Antibody variants against a Balneolaceae response regulator

How does an antibody grip a surface where acidic side chains lie beside an arginine, a tyrosine and a few aliphatic groups? Burying a charge costs it its water, so covering the nonpolar atoms means finding partners for their polar neighbors. That is the problem posed by the helices and loops of our target, a response regulator from Balneolaceae.

The target sequence: MNVLIIEDDKVLALLLSKMVERLDYHVLGTYAKGSDAIDKAQELTPDLVLMDIMLEDDIDGIEATIEFQKNNKTSKVIYITGNSDSYNRERANSTEYVDYLVKPISLDDLKKSIQKIN

The starting antibody Fv: VH: EVQLVQSGAEVKKPGESLKISCKGSGYPFMLRPMGWVRQMPGKGLEWMGDINVIEDETTYSEKFKVQVTISADKSISTAYLQWSSLKASDTAMYYCARLKQIRLNDHQQVMDYWGQGTLVTVSS VL: DIVMTQTPLSLSVTPGQPASISCRSSQSLVNSDGNILLHWYLQKPGQSPQLLIYKASKRFSGVPDRFSGSGSGTDFTLKISRVEAEDVGVYYCSQSLQYPTTFGQGTKVEIK

Co-folded model of the target and the binder:
Amino acid sequence: MNVLIIEDDKVLALLLSKMVERLDYHVLGTYAKGSDAIDKAQELTPDLVLMDIMLEDDIDGIEATIEFQKNNKTSKVIYITGNSDSYNRERANSTEYVDYLVKPISLDDLKKSIQKIN
Amino acid sequence: EVQLVQSGAEVKKPGESLKISCKGSGYPFMLRPMGWVRQMPGKGLEWMGDINVIEDETTYSEKFKVQVTISADKSISTAYLQWSSLKASDTAMYYCARLKQIRLNDHQQVMDYWGQGTLVTVSS
Amino acid sequence: DIVMTQTPLSLSVTPGQPASISCRSSQSLVNSDGNILLHWYLQKPGQSPQLLIYKASKRFSGVPDRFSGSGSGTDFTLKISRVEAEDVGVYYCSQSLQYPTTFGQGTKVEIK
Repeated sequence: MNVLIIEDDKVLALLLSKMVERLDYHVLGTYAKGSDAIDKAQELTPDLVLMDIMLEDDIDGIEATIEFQKNNKTSKVIYITGNSDSYNRERANSTEYVDYLVKPISLDDLKKSIQKIN
Repeated sequence: EVQLVQSGAEVKKPGESLKISCKGSGYPFMLRPMGWVRQMPGKGLEWMGDINVIEDETTYSEKFKVQVTISADKSISTAYLQWSSLKASDTAMYYCARLKQIRLNDHQQVMDYWGQGTLVTVSS
Repeated sequence: DIVMTQTPLSLSVTPGQPASISCRSSQSLVNSDGNILLHWYLQKPGQSPQLLIYKASKRFSGVPDRFSGSGSGTDFTLKISRVEAEDVGVYYCSQSLQYPTTFGQGTKVEIK
């Protein structure tokens, strides 16, 4: 399983990378911008994207997901976000995603979420 | 290439109704709230209200809440500002502006992209 | 309502010289997570406003680095290190801490 990580906090991006590797999956890369998420999801065609909502540039993770899903129907998305308010949940529901995880997350949380990809 | 394109200038008489539009393109329209700002001739900027398109929820400035109606049609990526009965004092430039979310769980937002403006002139 | 007060209201600058605009709020614009809800806009002659700086110090995409913002609490400053002809217009500070969103009166910047 090839995993793309979209997270603007470098410490959290490193932590997520280590979690993914502990599950014996491969990290294709980590990026901090919504614009990079769009470009890399199309270029690398990952099996899974771990997507934060608040990102470094003008494009947030939900907007990036809508955009890349126009031409990429195979990459799965798990949102990993700092909060679970109804506003961002409703925005996320306009996209196709496997799970919506609220930080902080454990290795077990990530493992269970990935297991929903069938 | 985010663009907000507003409807053209209007010349109206007092008592007439008016609905002006703001069409958003280059981004997923329903995922961003839209604000409206008034600028009277030679004056500064006044926030009128904003609409959360996905929840269809509008917040108004107290000054404007009985004066105007803010709405959106997400199927055509368009927000609206309308009056049921214009007054001469409504003569102004009206801008739409897309809102950028500053933090999760807050509607505390900043206006990142603006429309070109719609001049409304109301005179007898 | 949070009152935003700008000084000066008008500023004439020799091209290539620095400019500084102050904005004061009637209450602190720092929210509980430490974010500063103070923003700066420029309205060039005959144009709509454009975002320059958000959260007191963050430059919006495409804004030249000669623009910088600083401050916290109730006192904020926008600086232009070297004013160019394209920088003329009216600068507004604004707060988004709470409804209603409010703007300063504007500072008109002209080339001398």

All structures here are predicted, and every outcome is computed from their interfaces, not measured. Numbering is sequential along each chain. Antibody residues carry VH or VL, and unprefixed residues belong to the target. Each design is compared with its parent, the best so far.

We begin with VH Arg32Gln + Asn105Ser, which is strongly disfavored by the calculation. In the parent, VH Arg32 forms salt bridges to Asp58 and Glu63, while VH Asn105 hydrogen bonds to Asp85. Losing the positive charge is a plausible cost, but the variant cannot be placed reliably, so its contacts are unknown.

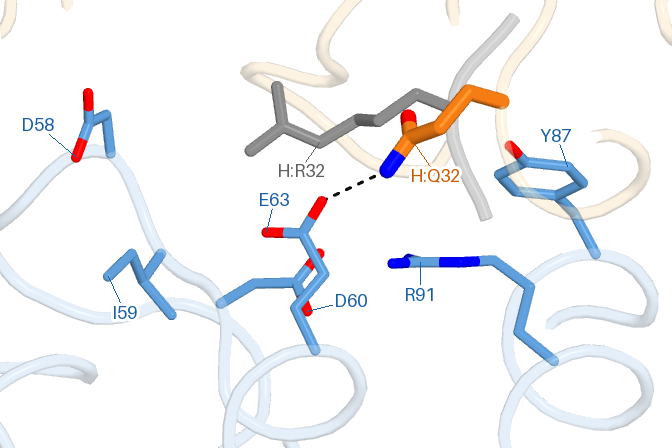
VH Arg32Gln near Asp58 and Glu63, with the old side chain gray, the new one orange and target residues blue. Dashes in these pictures mark polar contacts in a single prediction; the text follows the consensus of the predictions, so the two can differ.

VH Glu55Met + Asn105Arg + Asp112Ile is predicted to weaken binding greatly. It removes a charge near Asp58, but also replaces the side chains lying against Tyr87, Asn83 and Asp85. With no dependable model of the complex, we cannot apportion blame.

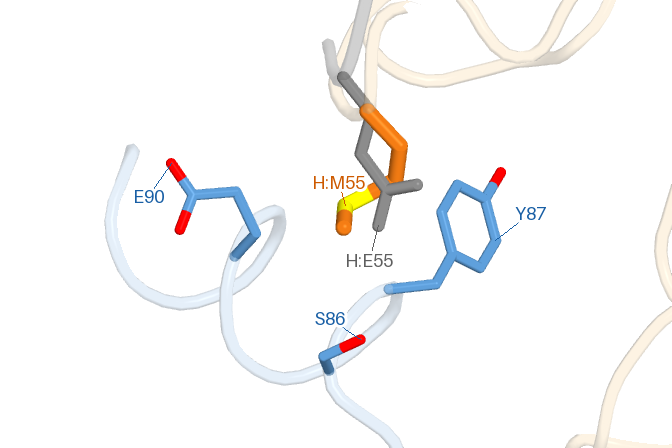
VH Glu55Met near Ser86, Tyr87 and Glu90.

VH Pro28Tyr + Leu31Gly + Ile54Phe is a much poorer predicted binder. The original residues cover a helical surface that includes Ile66, Tyr87 and Arg91. Glycine removes packing, and the rings may crowd what remains, although the new arrangement is uncertain.

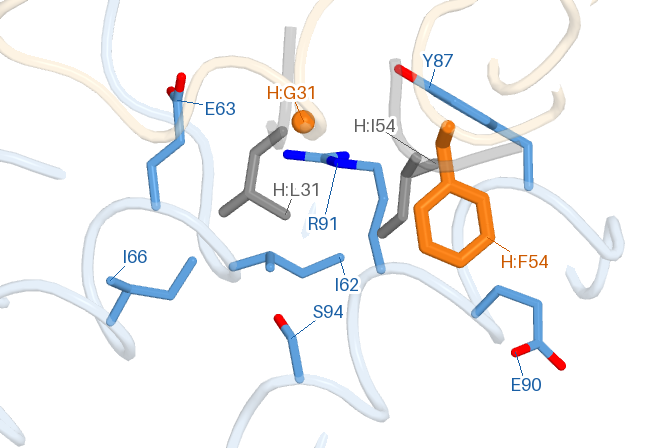
VH Leu31Gly + Ile54Phe near Glu63, Ile66, Tyr87 and Arg91.

With VH Asn105Gly + Asp106Pro, predicted binding is much stronger. Glycine gives up the hydrogen bonds to Asp85, but proline rests against Tyr87, where aspartate had no steady contact, and VH Leu104 reaches Asn83. The pair may reshape CDR-H3 while removing negative charge near an acidic surface. This becomes the parent.

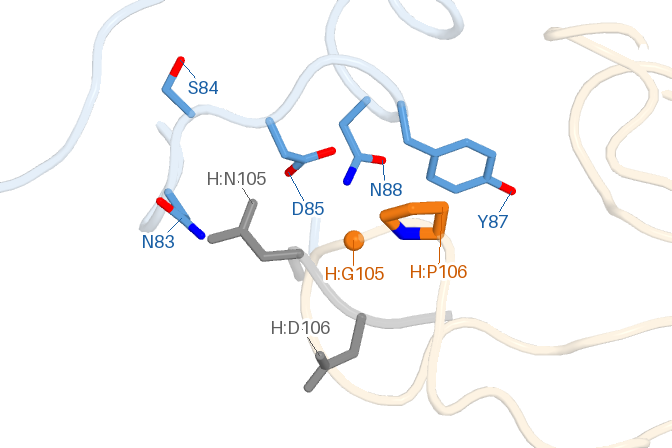
VH Asn105Gly + Asp106Pro near Asn83, Asp85 and Tyr87.

Next, VH Glu55Asp + Arg103Thr + Gly105Ala + Tyr113His is favored by the calculation and carried forward. The mutated residues explain little: VH Asp55 trades contact with Tyr87 for proximity to the like-charged Glu90, and the others hardly meet the target. The benefit may be indirect, since VH Lys100 gains a hydrogen bond to the Asp57 backbone and VH Pro106 meets Asp85, though packing on Met54 is lost.

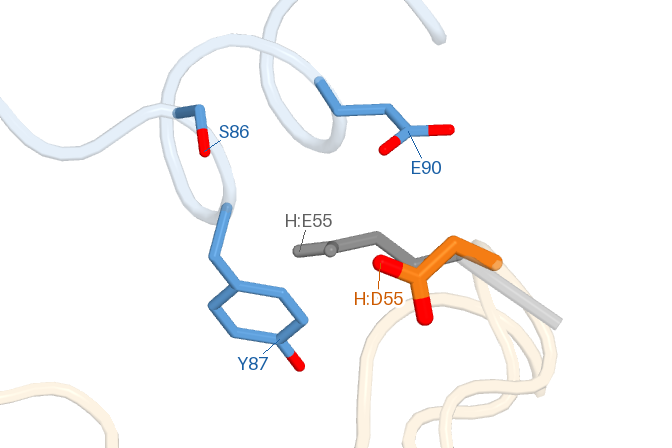
VH Glu55Asp near Ser86, Tyr87 and Glu90.

VH Leu31Gln + Pro33Asp + Pro106Phe is strongly disfavored. In the parent, VH Leu31 nestles among Ile62, Glu63, Ile66 and Arg91, and VH Pro106 lies against Asp85. Added polarity and the loss of the prolines' backbone restraint could both hurt, but no trustworthy placement emerges to show how.

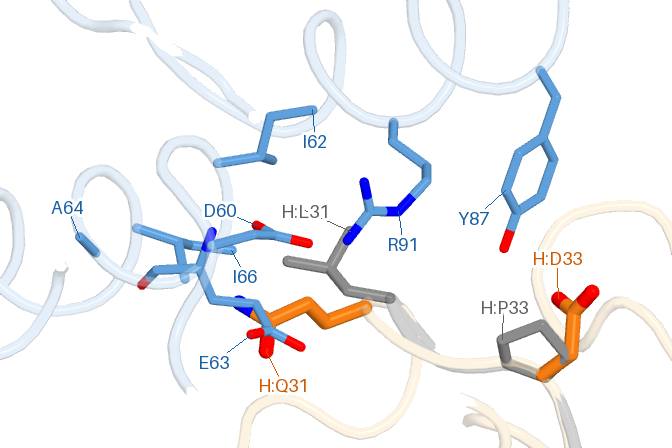
VH Leu31Gln + Pro33Asp laid onto the parent's pose, near Ile62, Glu63, Ile66 and Tyr87.

VH Pro33Phe + Asp55Glu + Ala105Asn is predicted to strengthen binding. Phenylalanine leans on Tyr87, which proline only grazed. Glutamate, a methylene longer than aspartate, escapes Glu90 and hydrogen bonds to Ser86 and the Tyr87 backbone. The backbone hydrogen bond of VH Leu31 also moves from Arg91 to Tyr87, while VH Asn105 makes no lasting contact. A fuller enclosure of the tyrosine is a likely explanation, and this is our new parent.

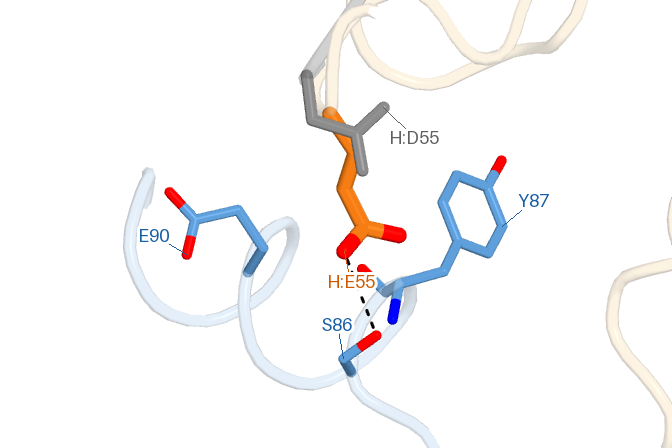
VH Asp55Glu near Ser86, Tyr87 and Glu90.

For VH Leu104Gly + VL Asn35Asp, predicted binding is weaker. Leucine sat against Gly82, whereas glycine only brushes Asn83 and Asp85. VL position 35 has no steady contact either way, so lost packing or a looser CDR-H3 seems the likelier cause.

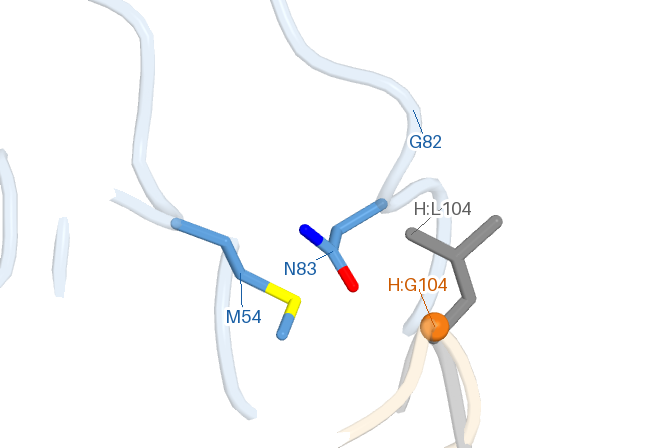
VH Leu104Gly near Met54, Gly82 and Asn83.

VH Ile102Phe + Thr103Leu is a far poorer predicted binder. Both positions merely skim Met54, before and after. Their neighbor VH Gln101, however, loses its hydrogen bond to Asn83 and settles against Met54, suggesting that the added bulk shifts the loop.

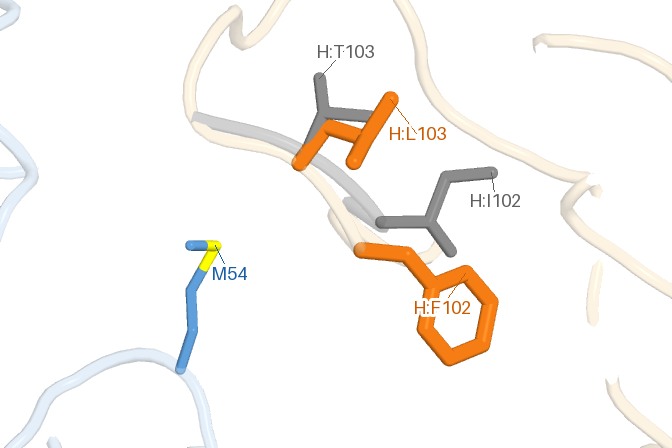
VH Ile102Phe + Thr103Leu near Met54.

VH Ile54Leu + Lys100Gly + Leu104Trp + Asp112Phe is predicted to weaken binding sharply. Tryptophan spreads across Met54, Gly82 and Asn83, and phenylalanine meets Asp58. But glycine forfeits the hydrogen bond to Asp57, and although VH Leu54 keeps its partners, VH Leu31 leaves Ile62 and Glu63 and VH Glu55 loses its bond to Ser86. The new contacts apparently cannot repay those losses.

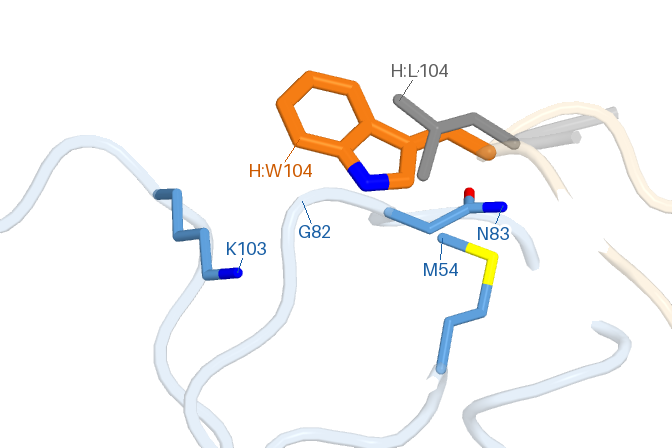
VH Leu104Trp near Met54, Gly82 and Asn83.

With VH Phe33Leu + Glu55Gly + Asp112Thr + VL Phe60His, predicted binding is about the same, and the parent stays. Leucine still touches Tyr87, glycine drops the glutamate's hydrogen bonds, and histidine loses a faint contact with Asp58. Threonine removes a like charge near Asp58, so gains and losses may cancel.

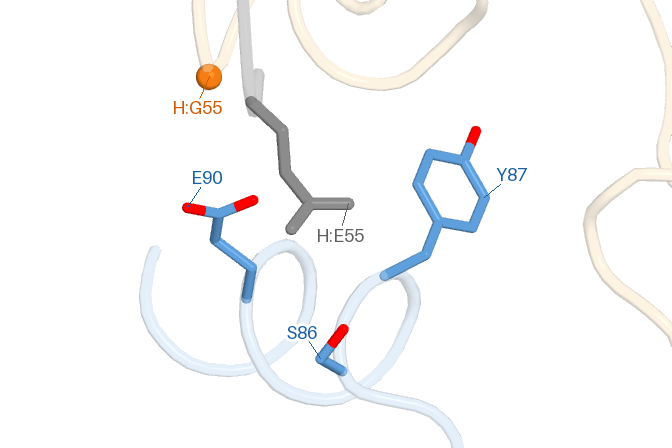
VH Glu55Gly near Ser86, Tyr87 and Glu90.

The calculation strongly disfavors VH Glu55Lys + Leu104Tyr + His113Tyr. Lysine forms a salt bridge with Glu90, and VH Tyr104 extends to Met54 and Asn83, while VH Tyr113 stays peripheral. Yet the glutamate's hydrogen bonds disappear, along with the salt bridge from VH Arg98 to Asp58 and the bond from VH Gln101 to Asn83. These may matter more than the new ion pair.

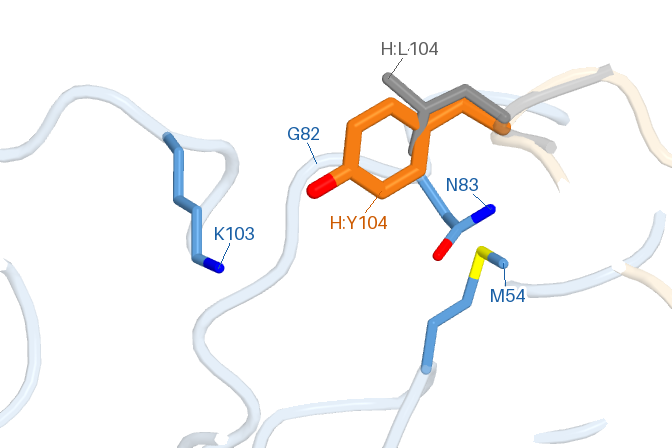
VH Leu104Tyr near Met54, Gly82 and Asn83.

VH Glu55Leu + Thr103Ser + Asp112Met leaves predicted binding essentially unchanged and is not kept. Leucine lies along Ser86, Tyr87 and Glu90, serine remains at the margin, and both methionine and VH Lys100 engage Asp58. Those contacts may make up for the glutamate's lost hydrogen bonds.

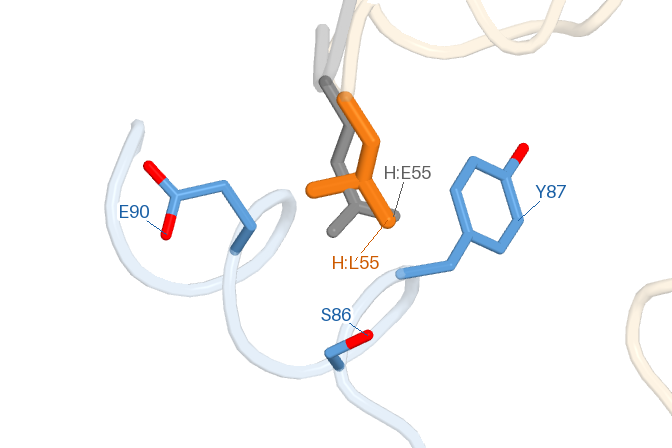
VH Glu55Leu near Ser86, Tyr87 and Glu90.

VH Ile54Phe + Asp112Ser is a much poorer predicted binder. Serine only grazes Asp58, and the ring meets Tyr87, Glu90 and Arg91 as isoleucine did. However, VH Leu31 loses Ile62 and Glu63, and VH Glu55 its hydrogen bond to Ser86, as though the ring were wedging the surfaces apart.

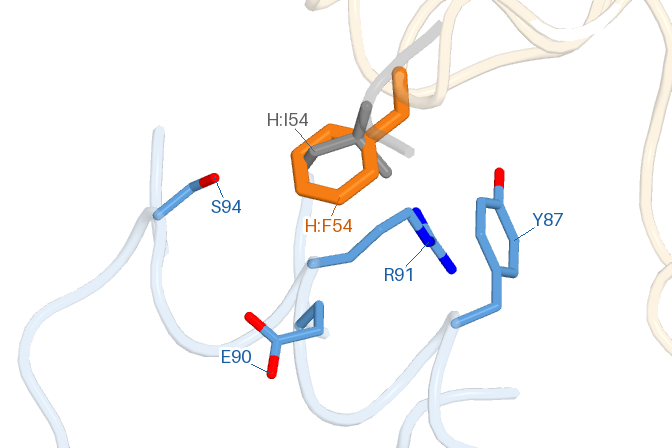
VH Ile54Phe near Tyr87, Glu90, Arg91 and Ser94.

With VH Ile54Phe + Asp112Thr, predicted binding is again far weaker. VH Leu31 slips from Ile62, and VH Glu55 from Ser86. The same threonine appeared in an earlier neutral design, so suspicion falls on the phenylalanine, although it is never tested alone.

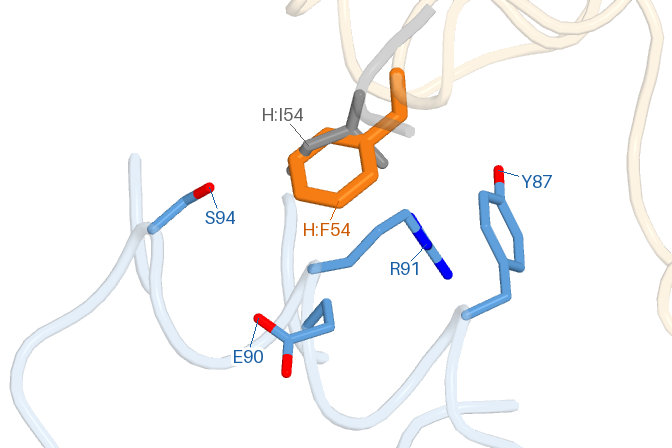
VH Ile54Phe beside Tyr87, Glu90, Arg91 and Ser94.

The best design overall is therefore the parent produced by VH Pro33Phe + Asp55Glu + Ala105Asn. Its net difference from the start is VH Pro33Phe + Arg103Thr + Asp106Pro + Tyr113His. Its interface is modelled with confidence, and its predicted binding is much stronger than the start's.

Its sequence: VH: EVQLVQSGAEVKKPGESLKISCKGSGYPFMLRFMGWVRQMPGKGLEWMGDINVIEDETTYSEKFKVQVTISADKSISTAYLQWSSLKASDTAMYYCARLKQITLNPHQQVMDHWGQGTLVTVSS VL: DIVMTQTPLSLSVTPGQPASISCRSSQSLVNSDGNILLHWYLQKPGQSPQLLIYKASKRFSGVPDRFSGSGSGTDFTLKISRVEAEDVGVYYCSQSLQYPTTFGQGTKVEIK

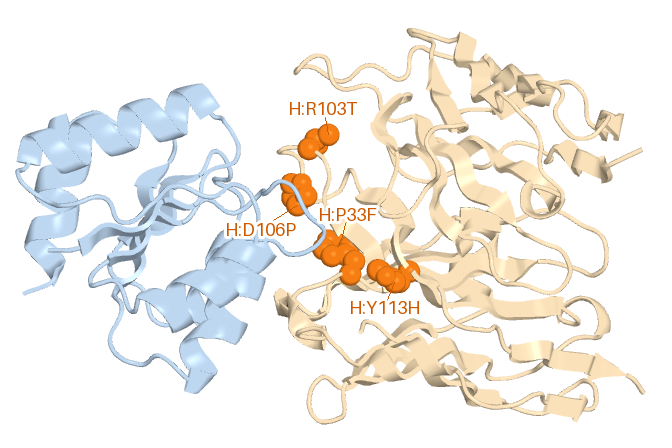
The final complex, with the target pale blue, the antibody pale orange and side chains that differ from the start as orange spheres.

So what does this target want? The predictions favor surrounding Tyr87 with VH Asn52, VH Ile54, VH Pro106 and a hydrophobic side chain at VH position 33, while VH Leu31 covers Ile62, Glu63 and Arg91. They favor basic partners for the acidic patch: VH Arg32 at Glu63, VH Arg98 at Asp58 and VH Lys100 at the Asp57 backbone. VH Gln101 supplies hydrogen bonds to Asn83 and Asn88, and a medium-sized leucine at VH position 104 fits against Gly82. Glutamate suits VH position 55, though designs with leucine or glycine there hold level.

The predictions disfavor designs that replace VH Ile54 with leucine or phenylalanine, give up VH Leu31 or VH Arg32, add bulk at VH positions 102 to 104, or cut VH Leu104 down to glycine. Because the mutations come in groups, these assignments are inferences, but they suggest avoiding extra contact that comes at the expense of the neighboring packing and hydrogen bonds.